Scientist: Which surface of the target does this binder cover? The target is an ATPase from Actinomycetes, or perhaps one domain of it, and the binder is a nanobody. I number both sequentially along the chains shown here.

Target: MNGGELSVTTPGEREIVLTRSFDAPRHLVFRALTTPELLKRWLGARGWNLVGCEIDLRVGGRWRFVHRGPDGSEMAHGGVYQEVIEPSRLIYTEMFDNQSYEGESLITQLLVEERGMTTLTSSVLYASQEARDTVLQYPMARGVSQSYERLDTVLADLRNRQGDTT

Starting binder: QVQLQESGGGLEQPGGSLRLSCATSGVTGRISVAGWYRQAPGKQRELVATFVEGFGIFYADFVEGRFTISRDNAKNTVYLQMNGLRPEDTAVYYCHARLRDSELKRFVDYWGQGTQVTVSS

Modelled complex:
């Protein structure tokens, strides 16, 4: 059972769109995106740990993640949920505490399931083309792919436990 | 005004180690990007290692695990631990920082004067 390959596209001047398929039903993928205990198991590039994770999963609810890197420094970001449609869609804002570009971003995550496979599309809308172009200077795809590989493992574990096989 | 001061360069044998430091002063906000570049004679300045808020730590391919970037945010200082030095690492090493300039109301890149690293052949 194989996960998909990460695709990164820029369909608009202010957008970055990331697409990846997972070998799990979408309710499991949605749970992994929204459950602090699960997020701590998969979110982050190699060498980074999610040390703080708060989610108030409702429209108007706040979220906040704190990552600790291999040098011991911390990065934090958070935002507000604008739409929560379980198990298929999330819309939320994002701002890093000390980001290198101006303005807030808006993230739309869509989950589409077909034959037990789920495709996650994450669309990031930046406040300006300059902000989006600043982000593109960094090789972000490697870190995202590392996180999604760990998510594959988490989802496989969840599927095995739900299958009640022995 | 923002000033970046490198230290820790010098002469070393192949396989040796050096630790570079970059002290930042005159900063009125938090530093969003901090890192190290190098320039050998006759070559263009090239990235060695950098920390980018929101995206983590990046190393150039030639580092091959030999160098480690770190930060002490309380002291506004960034370090480069250089191990396994080779003659091709010989260059002037520059500290780099990116932060928002409050008067210009935009992000600006700042550079230090550089510190020489020489690895004998």
């Amino acid at each position: 059972m194989n996960g998909g390959e990460l695709s990164v596209t820029t369909p608009g001047e202010r957008e970055i769109v990331l697409t990846r398929s997972f070998d799990a039903p979408r309710h499991l993928v949605f749970r992994a995106l929204t459950t602090p205990e699960l997020l701590k198991r998969w979110l982050g590039a190699r060498g980074w740990n999610l040390v703080g994770c708060e989610i108030d999963l409702r429209v108007g609810g706040r979220w906040r993640f704190v990552h600790r890197g291999p040098d011991g420094s911390e990065m934090a970001h958070g935002g507000v949920y604008q739409e929560v449609i379980e198990p298929s869609r999330l819309i939320y804002t994002e701002m890093f505490d000390n980001q290198s570009y101006e303005g807030e971003s808006l993230i739309t995550q869509l989950l589409v399931e077909e034959r037990g496979m789920t495709t996650l599309t994450s669309s990031v809308l930046y406040a300006s083309q300059e902000a989006r172009d600043t982000v593109l200077q960094y090789p972000m795809a490697r870190g995202v792919s590392q996180s999604y590989e760990r998510l594959d493992t988490v989802l496989a574990d969840l599927r095995n436990r739900q299958g009640d096989t022995t | 005004q923002v000033q970046l001061q490198e230290s820790g360069g010098g002469l070393e044998q192949p396989g040796g180690s050096l630790r570079l430091s970059c002290a930042t002063s005159g900063v009125t906000g938090r530093i969003s990007v901090a890192g190290w570049y190098r320039q050998a004679p006759g070559k263009q300045r090239e990235l060695v290692a950098t920390f980018v808020e929101g995206f983590g730590i990046f190393y150039a391919d030639f580092v091959e695990g030999r160098f480690t970037i770190s930060r002490d945010n309380a002291k506004n200082t960034v370090y480069l631990q250089m191990n396994g030095l080779r003659p091709e690492d010989t260059a002037v090493y520059y500290c780099h920082a990116r932060l928002r300039d409050s008067e210009l109301k935009r992000f600006v890149d700042y550079w230090g004067q550089g510190t020489q690293v020489t690895v004998s052949s």

Colleague: It covers a patch built mostly from loops, with some strand and helix. At one end sit Trp48, Pro70 and Met75, largely hydrophobic. In the middle is the polar run Asn98, Gln99, Ser100, Tyr101 and Glu102. At the other end, Val135, Tyr138, Pro139 and Met140 form a second greasy area. The binder's CDR2 spans both greasy ends through Phe51, Phe55, Ile57 and Phe58, while Glu53 lies against Met75 and Asn98. CDR1 meets Asn98 through Arg30, Ile31 and Ser32. In CDR3, Arg100 forms a salt bridge with Glu102, and Phe107 lies along Gln99 to Glu102. The structures are computed, and every effect on binding we discuss comes from a computed interface score, not from an experiment.

Scientist: Start with CDR2, where the binder's Phe58 packs against Tyr138 and Pro139. With p.Phe58Met, does the binder hold onto the target more firmly?

Colleague: No, far less firmly, by prediction, so the starting design remains the incumbent. Met58 can't be placed with confidence, so its new contacts are unknown. One inference is that a flexible thioether chain is a poor substitute for an aromatic ring beside Tyr138 and Pro139, at least with the rest of the loop unchanged.

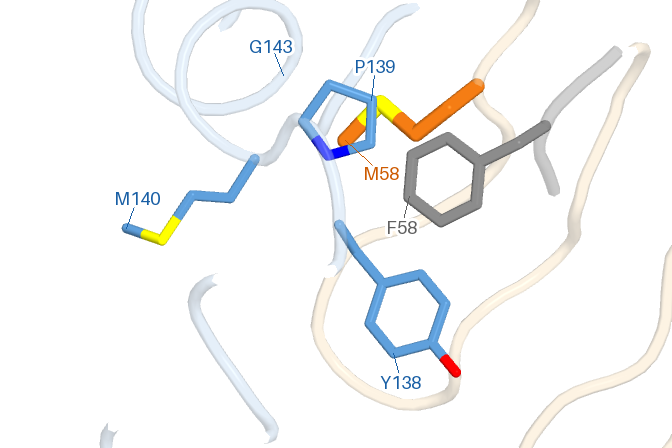
Close-up of p.Phe58Met, with the old side chain gray, the new one orange and the target's Tyr138, Pro139, Met140 and Gly143 blue. In every panel, a dashed line is a polar contact in that particular model; the discussion ignores those that don't recur across predictions.

Scientist: Phe55, also in CDR2, packs on the target's Val135 and Met140. Would p.Phe55Gly be a step backward for this binder?

Colleague: Yes, a large one in the predictions, and the incumbent stays. Glycine has no side chain to put against Val135 and Met140, and the loop around it is no longer confidently placed. The likely reason is simple: a hydrophobic contact is removed and nothing replaces it.

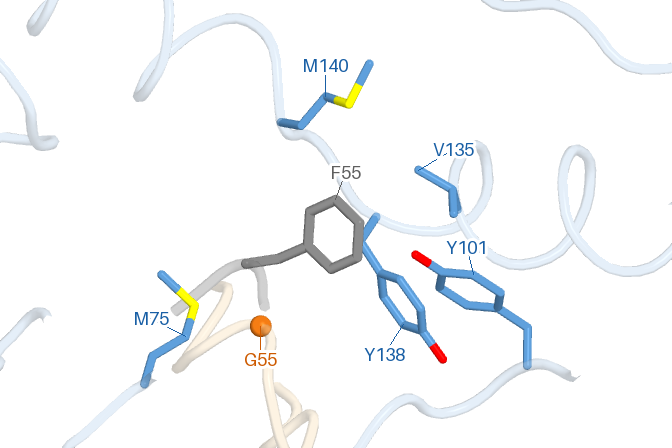
Close-up of p.Phe55Gly, with the target's Met75, Tyr101, Val135, Tyr138 and Met140.

Scientist: Over in CDR3, Phe107 lies against Gln99, Ser100, Tyr101 and Glu102. Does p.Phe107Gln do anything to binding at all?

Colleague: Not really; it is predicted to be neutral, and the incumbent is kept. Gln107 gives up the packing on Tyr101 and Glu102 but keeps Ser100, and its side chain hydrogen-bonds to the backbone of Gln99. Nearby, the binder's Ser32 loses its hydrogen bonds to the backbone of Asn98 and Gln99, while Phe55 reaches Tyr101. Perhaps the new polar contact roughly pays for the lost packing.

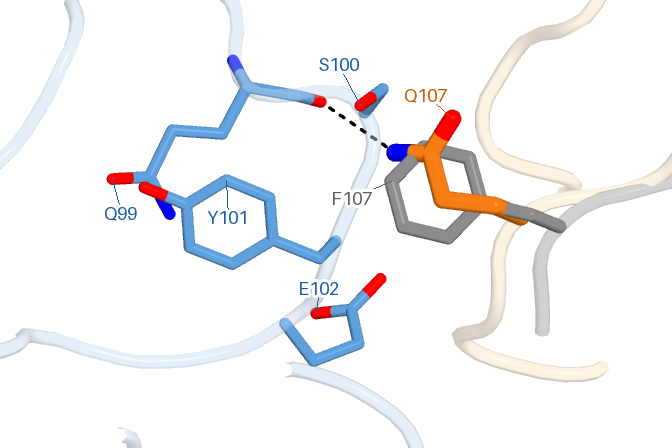
Close-up of p.Phe107Gln, with the target's Gln99, Ser100, Tyr101 and Glu102.

Scientist: Next, a double candidate in CDR2: p.Ile57Phe together with p.Phe58Met. Ile57 packs on Trp48 and Pro70. Does the pair make the binder hold on more firmly?

Colleague: Yes, more firmly, according to the predictions, and this candidate becomes the incumbent. Phe57 still packs on Trp48 and Pro70 and extends to Asp71 and Ser73. Met58 now sits against Tyr138 and Pro139, just as Phe58 did. Since p.Phe58Met alone is predicted to do badly, the gain depends on having Phe57 beside it. Phe57 isn't tested alone, so the credit goes to the pair. A larger aromatic surface against Trp48 and Pro70 is a plausible contributor.

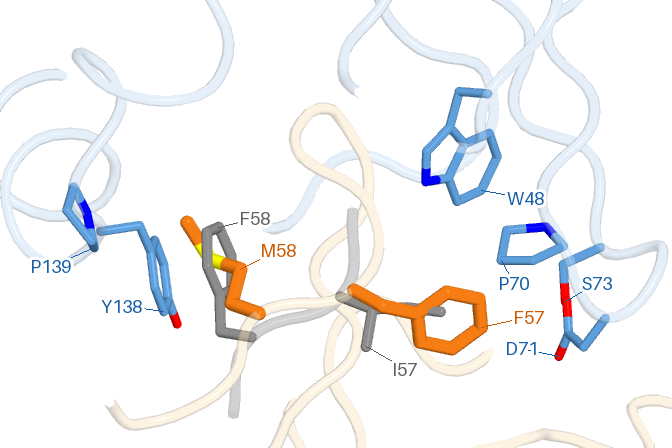
Close-up of p.Ile57Phe with p.Phe58Met, and the target's Trp48, Pro70, Asp71, Ser73, Tyr138 and Pro139.

Scientist: So Phe57 and Met58 are carried forward. Phe51, at the start of CDR2, packs on Trp48 and Met75. Would p.Phe51Met be a step backward?

Colleague: Yes, binding is predicted to worsen greatly, and the incumbent stands. Met51 keeps no steady contact with the target. Ser32 gains a hydrogen bond to Asn98, but the backbone of the binder's Arg71 loses one to Asp71. The probable reason is the lost aromatic ring, which suits a neighbor like Trp48.

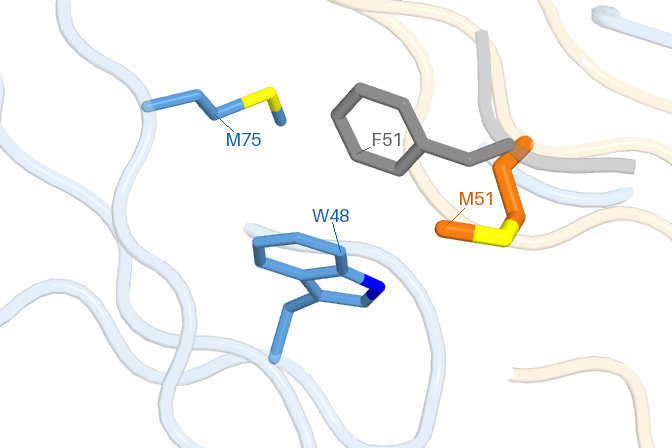
Close-up of p.Phe51Met, with the target's Trp48 and Met75.

Scientist: Back to the new Phe57, which touches Trp48, Pro70, Asp71 and Ser73. Does p.Phe57Trp do anything to binding at all?

Colleague: Yes, it is predicted to weaken it badly, so Phe57 stays. Trp57 still packs on Trp48, Pro70 and Asp71 and loses only Ser73, while Ser32 gains a hydrogen bond to Asn98. Those contacts don't account for so large a drop. Tryptophan's extra size may be more than this spot accommodates, but that is a guess.

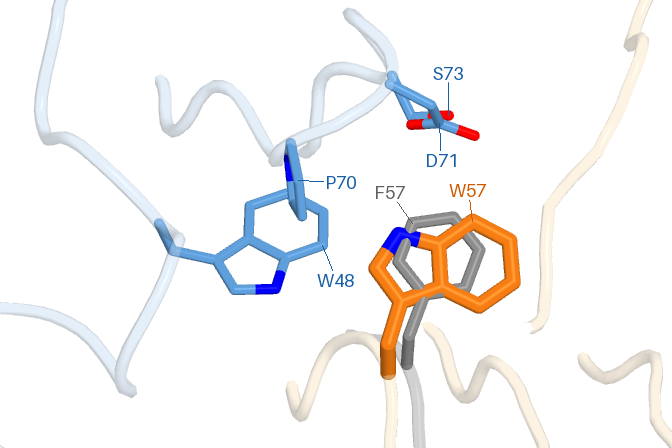
Close-up of p.Phe57Trp, with the target's Trp48, Pro70, Asp71 and Ser73.

Scientist: Another pair in CDR2: p.Phe55Ile with p.Gly56Asp. In the incumbent, Phe55 packs on Val135, Tyr138 and Met140, and Gly56 only grazes Trp48 and Met75. Does the binder hold more firmly with both?

Colleague: No, far less firmly, as modelled, and the incumbent is unchanged. Ile55 keeps all three of Phe55's contacts. Asp56 leaves Trp48 and Met75 and makes only a marginal contact with Val144. Around them, Phe57 loses Asp71 and Met58 loses Tyr138, despite new hydrogen bonds from Arg30 to the backbone of Glu74 and from Ser32 to Asn98. A charge in a mostly greasy stretch could be the problem, but this pair can't separate the two mutations.

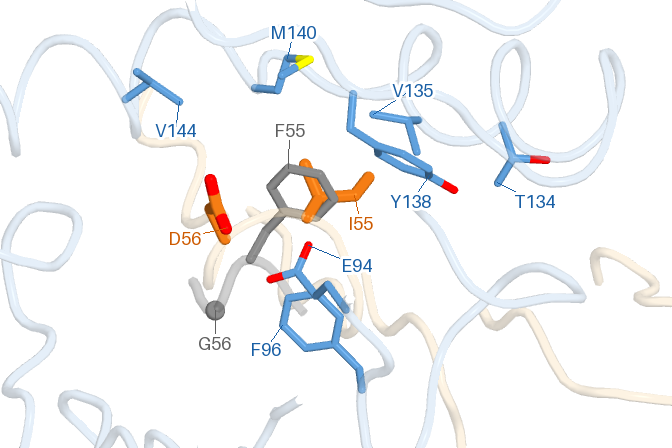
Close-up of p.Phe55Ile with p.Gly56Asp, the old binder laid onto the new pose, with the target's Glu94, Phe96, Thr134, Val135, Tyr138, Met140 and Val144.

Scientist: Now p.Ser32Gln in CDR1 with p.Met58Tyr in CDR2. Ser32 hydrogen-bonds to the backbone of Asn98 and Gln99 and packs on Ser100; Met58 packs on Tyr138 and Pro139. Would this pair be a step backward?

Colleague: Yes, predicted binding falls sharply, and the incumbent stays. Neither new side chain is confidently placed, so there are no reliable contacts to compare. Both replacements are larger than what they replace, and crowding is possible. Which of them does the harm remains open.

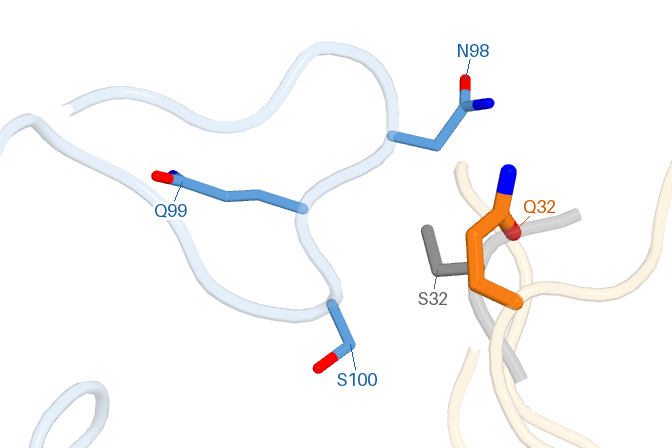
Close-up of p.Ser32Gln, with the target's Asn98, Gln99 and Ser100.

Scientist: What about p.Gly56Asp by itself, with Phe55 left in place? Does it do anything to binding at all?

Colleague: Yes, it weakens it a great deal, by prediction, and Gly56 is retained. The model gives no trustworthy position for Asp56. Still, this candidate shows that the aspartate alone is enough for a large predicted loss; what Ile55 contributes to the earlier pair stays unknown. A negative charge near Trp48 and Met75, with no positive partner seen, is a reasonable explanation.

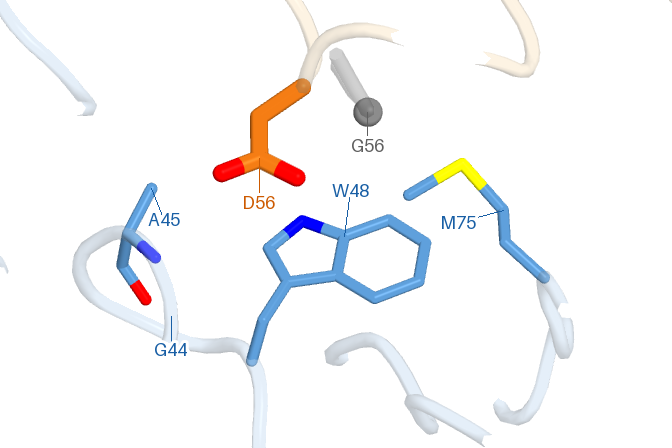
Close-up of p.Gly56Asp, the variant laid onto the earlier design's pose, with the target's Gly44, Ala45, Trp48 and Met75.

Scientist: The neighboring glycine, Gly54, makes only slight contact with Met75 and Phe96. With p.Gly54Leu, does the binder hold on more firmly?

Colleague: No, less firmly, the predictions say, and the incumbent holds. Leu54 does pack on Phe96 and Val135, and Ser32 gains a hydrogen bond to Asn98, so the contacts alone would suggest the opposite. Perhaps the added bulk disturbs a tight part of the loop, but the contacts don't show it.

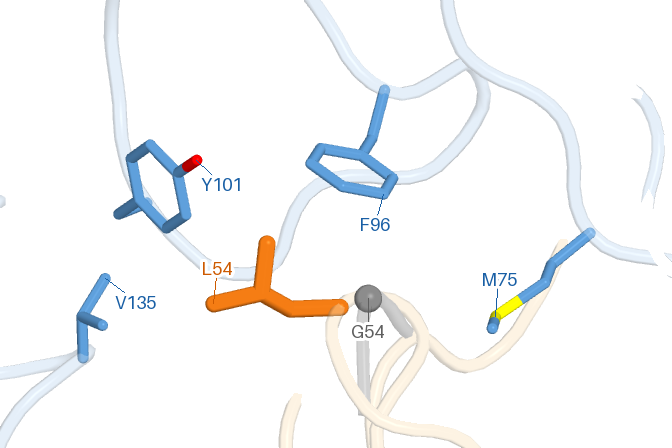
Close-up of p.Gly54Leu, with the target's Met75, Phe96, Tyr101 and Val135.

Scientist: In CDR3, Arg100 packs on Glu102 and forms a salt bridge with it. Would p.Arg100Ile be a step backward?

Colleague: Yes, a large one in the computed ranking, so Arg100 stays. Ile100 barely reaches Glu102 and can't form a salt bridge. The inference is direct: the target's negative charge loses its positive partner and faces a hydrophobic side chain instead.

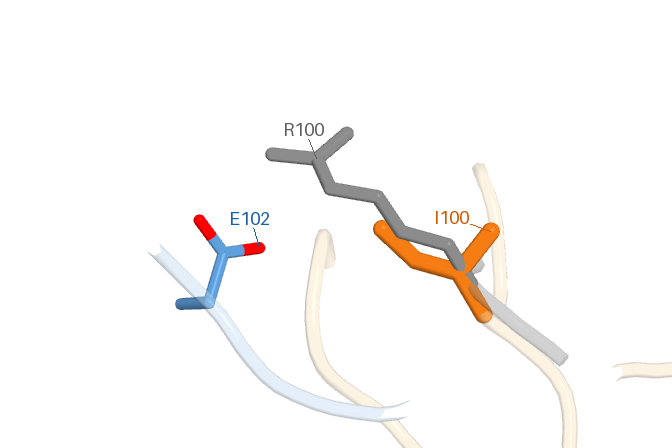
Close-up of p.Arg100Ile, with the target's Glu102.

Scientist: Glu53 in CDR2 packs on Met75, Phe96, Asn98 and Gln99, and its side chain hydrogen-bonds to the backbone of Asn98. Does p.Glu53His do anything to binding at all?

Colleague: Yes, it is expected to weaken it, and the incumbent remains. His53 packs only on Asn98 and hydrogen-bonds to it, giving up Met75, Phe96 and Gln99. Ser32 gains a hydrogen bond to Asn98, while Arg71's backbone loses its bond to Asp71. The reduced packing probably matters most.

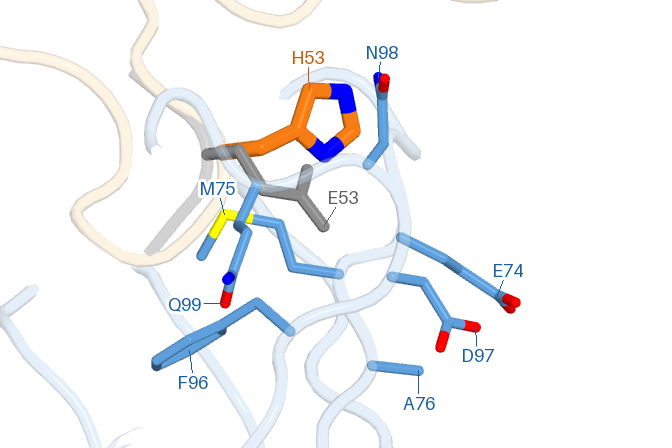
Close-up of p.Glu53His, with the target's Glu74, Met75, Ala76, Phe96, Asp97, Asn98 and Gln99.

Scientist: Return to Phe107, along Gln99 to Glu102. With p.Phe107Tyr, does the binder hold onto the target more firmly?

Colleague: No, less firmly, in the predictions, and Phe107 is kept. Tyr107 retains all the packing and adds a side-chain hydrogen bond to the backbone of Gln99. The contacts therefore don't explain the loss, and I'd leave it unexplained.

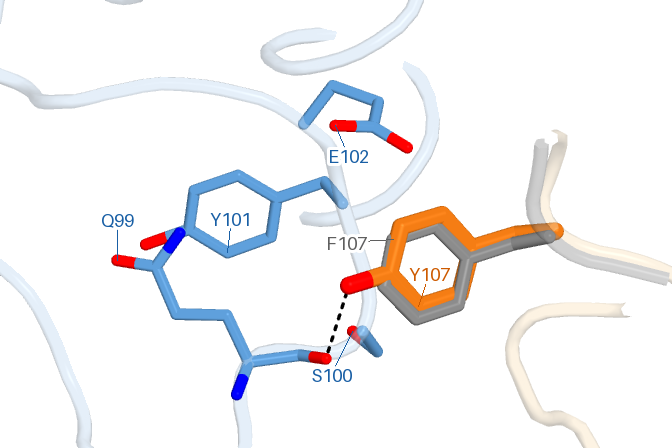
Close-up of p.Phe107Tyr, with the target's Gln99, Ser100, Tyr101 and Glu102.

Scientist: And Phe55 again, against Val135, Tyr138 and Met140. Would p.Phe55Leu be a step backward?

Colleague: No, a step forward, as predicted, and Leu55 joins Phe57 and Met58 in the incumbent. Oddly, Leu55 packs only on Tyr138, giving up Val135 and Met140, so the contact list doesn't explain the gain. Leucine is still hydrophobic but smaller than phenylalanine, and may simply sit more comfortably here.

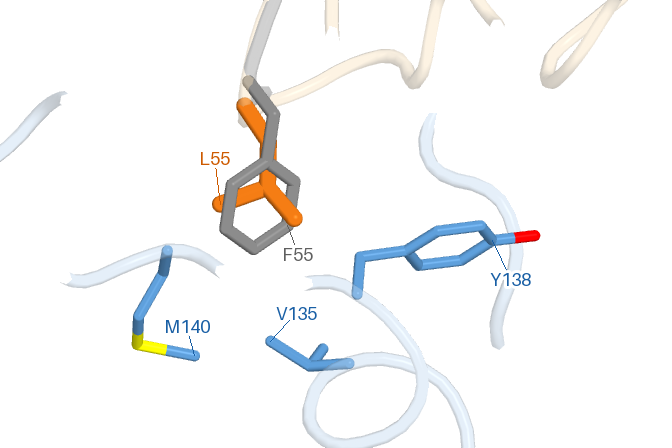
Close-up of p.Phe55Leu, with the target's Val135, Tyr138 and Met140.

Scientist: Next comes p.Ile31Ser in CDR1 with p.Phe107Asn in CDR3. Ile31 bonds to Asn98 through its backbone. Does this pair do anything to binding at all?

Colleague: Yes, it weakens it, by prediction, and the incumbent stays. Ser31 keeps that backbone hydrogen bond. Asn107 packs only on Ser100 and hydrogen-bonds to Glu102, losing most of Phe107's packing. Ser32 and Glu53 also lose their hydrogen bonds to the target's backbone, though Arg30's backbone gains one to Asn98. Less packing and fewer polar contacts fit the result, but the blame can't be divided between the two mutations.

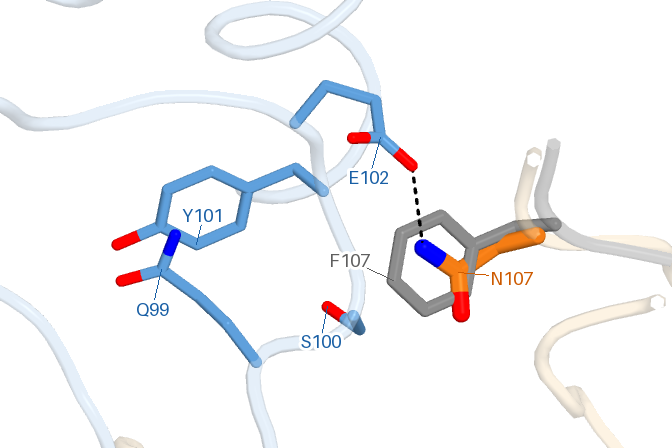
Close-up of p.Phe107Asn, with the target's Gln99, Ser100, Tyr101 and Glu102.

Scientist: Phe51 once more, on Trp48 and Met75. With p.Phe51Leu, does the binder hold on more firmly?

Colleague: No, far less firmly, the model predicts, and Phe51 stays. Leu51 has no confidently modelled position. As with Met51, a hydrophobic side chain without a ring does badly, which suggests that the aromatic character matters beside Trp48.

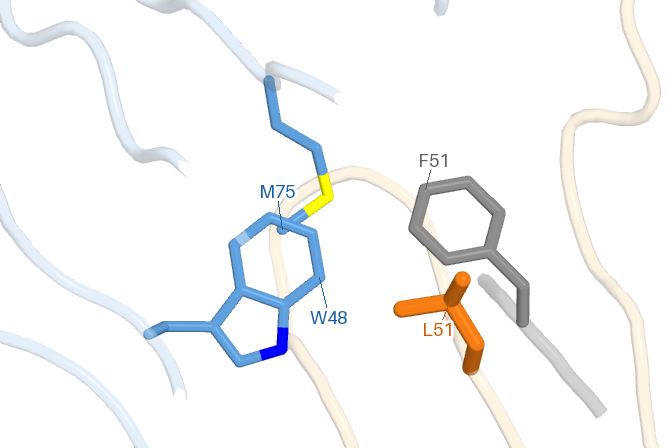
Close-up of p.Phe51Leu, with the target's Trp48 and Met75.

Scientist: Then Glu53, which in this incumbent packs on Phe96, Asn98 and Gln99 and bonds to the backbone of Asn98. Would p.Glu53Tyr be a step backward?

Colleague: No, a step forward, in the predictions, and it becomes the incumbent. Tyr53 packs on Met75, Phe96, Asp97 and Asn98, and its side chain hydrogen-bonds to the backbone of Ala76. Ser32 gains a hydrogen bond to Asn98, and Arg71 now forms a salt bridge with Asp71. Tyrosine probably suits this mixed spot because it offers both a large ring and a hydroxyl.

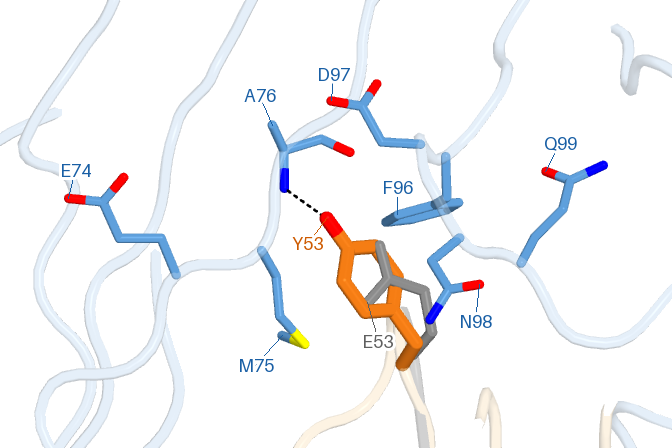
Close-up of p.Glu53Tyr, with the target's Glu74, Met75, Ala76, Phe96, Asp97, Asn98 and Gln99.

Scientist: Which design ends up best overall?

Colleague: This last one, with Tyr53, Leu55, Phe57 and Met58. It is predicted to bind far better than the starting design.

Final binder: QVQLQESGGGLEQPGGSLRLSCATSGVTGRISVAGWYRQAPGKQRELVATFVYGLGFMYADFVEGRFTISRDNAKNTVYLQMNGLRPEDTAVYYCHARLRDSELKRFVDYWGQGTQVTVSS

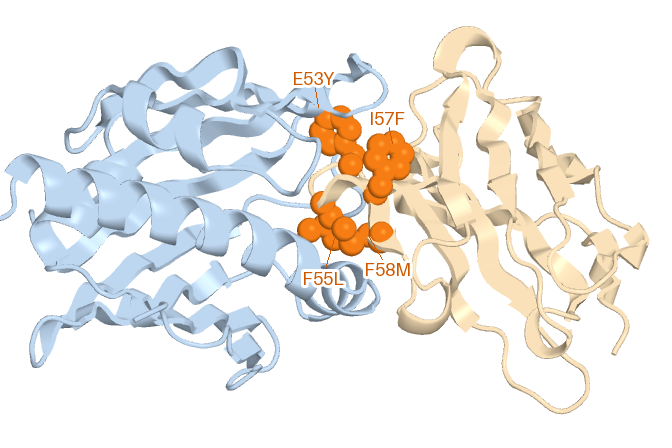
The whole final complex, target pale blue and binder pale orange, with the side chains that differ from the start as orange spheres.

Scientist: So what does this target want from a binder?

Colleague: The predictions favor an aromatic anchor at each end of CDR2's contact with Trp48: Phe51, where Met and Leu both fail, and Phe57, where Trp does poorly. Phe57 earns its place only alongside Met58, which faces Tyr138 and Pro139 and does badly without it.

At position 55, they favor a mid-sized hydrophobic residue: Leu beats Phe, and Gly fails. Position 53 favors Tyr, which covers Met75 and Phe96 and bonds to Ala76's backbone; His covers less and ranks below Glu.

Keep Arg100 for the salt bridge with Glu102. Phe107 is the safest choice there: Tyr ranks worse, Gln is neutral in the starting design, and Asn is tested only with another mutation. Ser32's hydrogen bonds to the backbone of Asn98 and Gln99 look worth keeping, though its only replacement comes paired.

Avoid a negative charge at Gly56 and added bulk at Gly54. And remember that new contacts alone don't guarantee a better prediction: Leu54 and Tyr107 both gain some and still rank lower.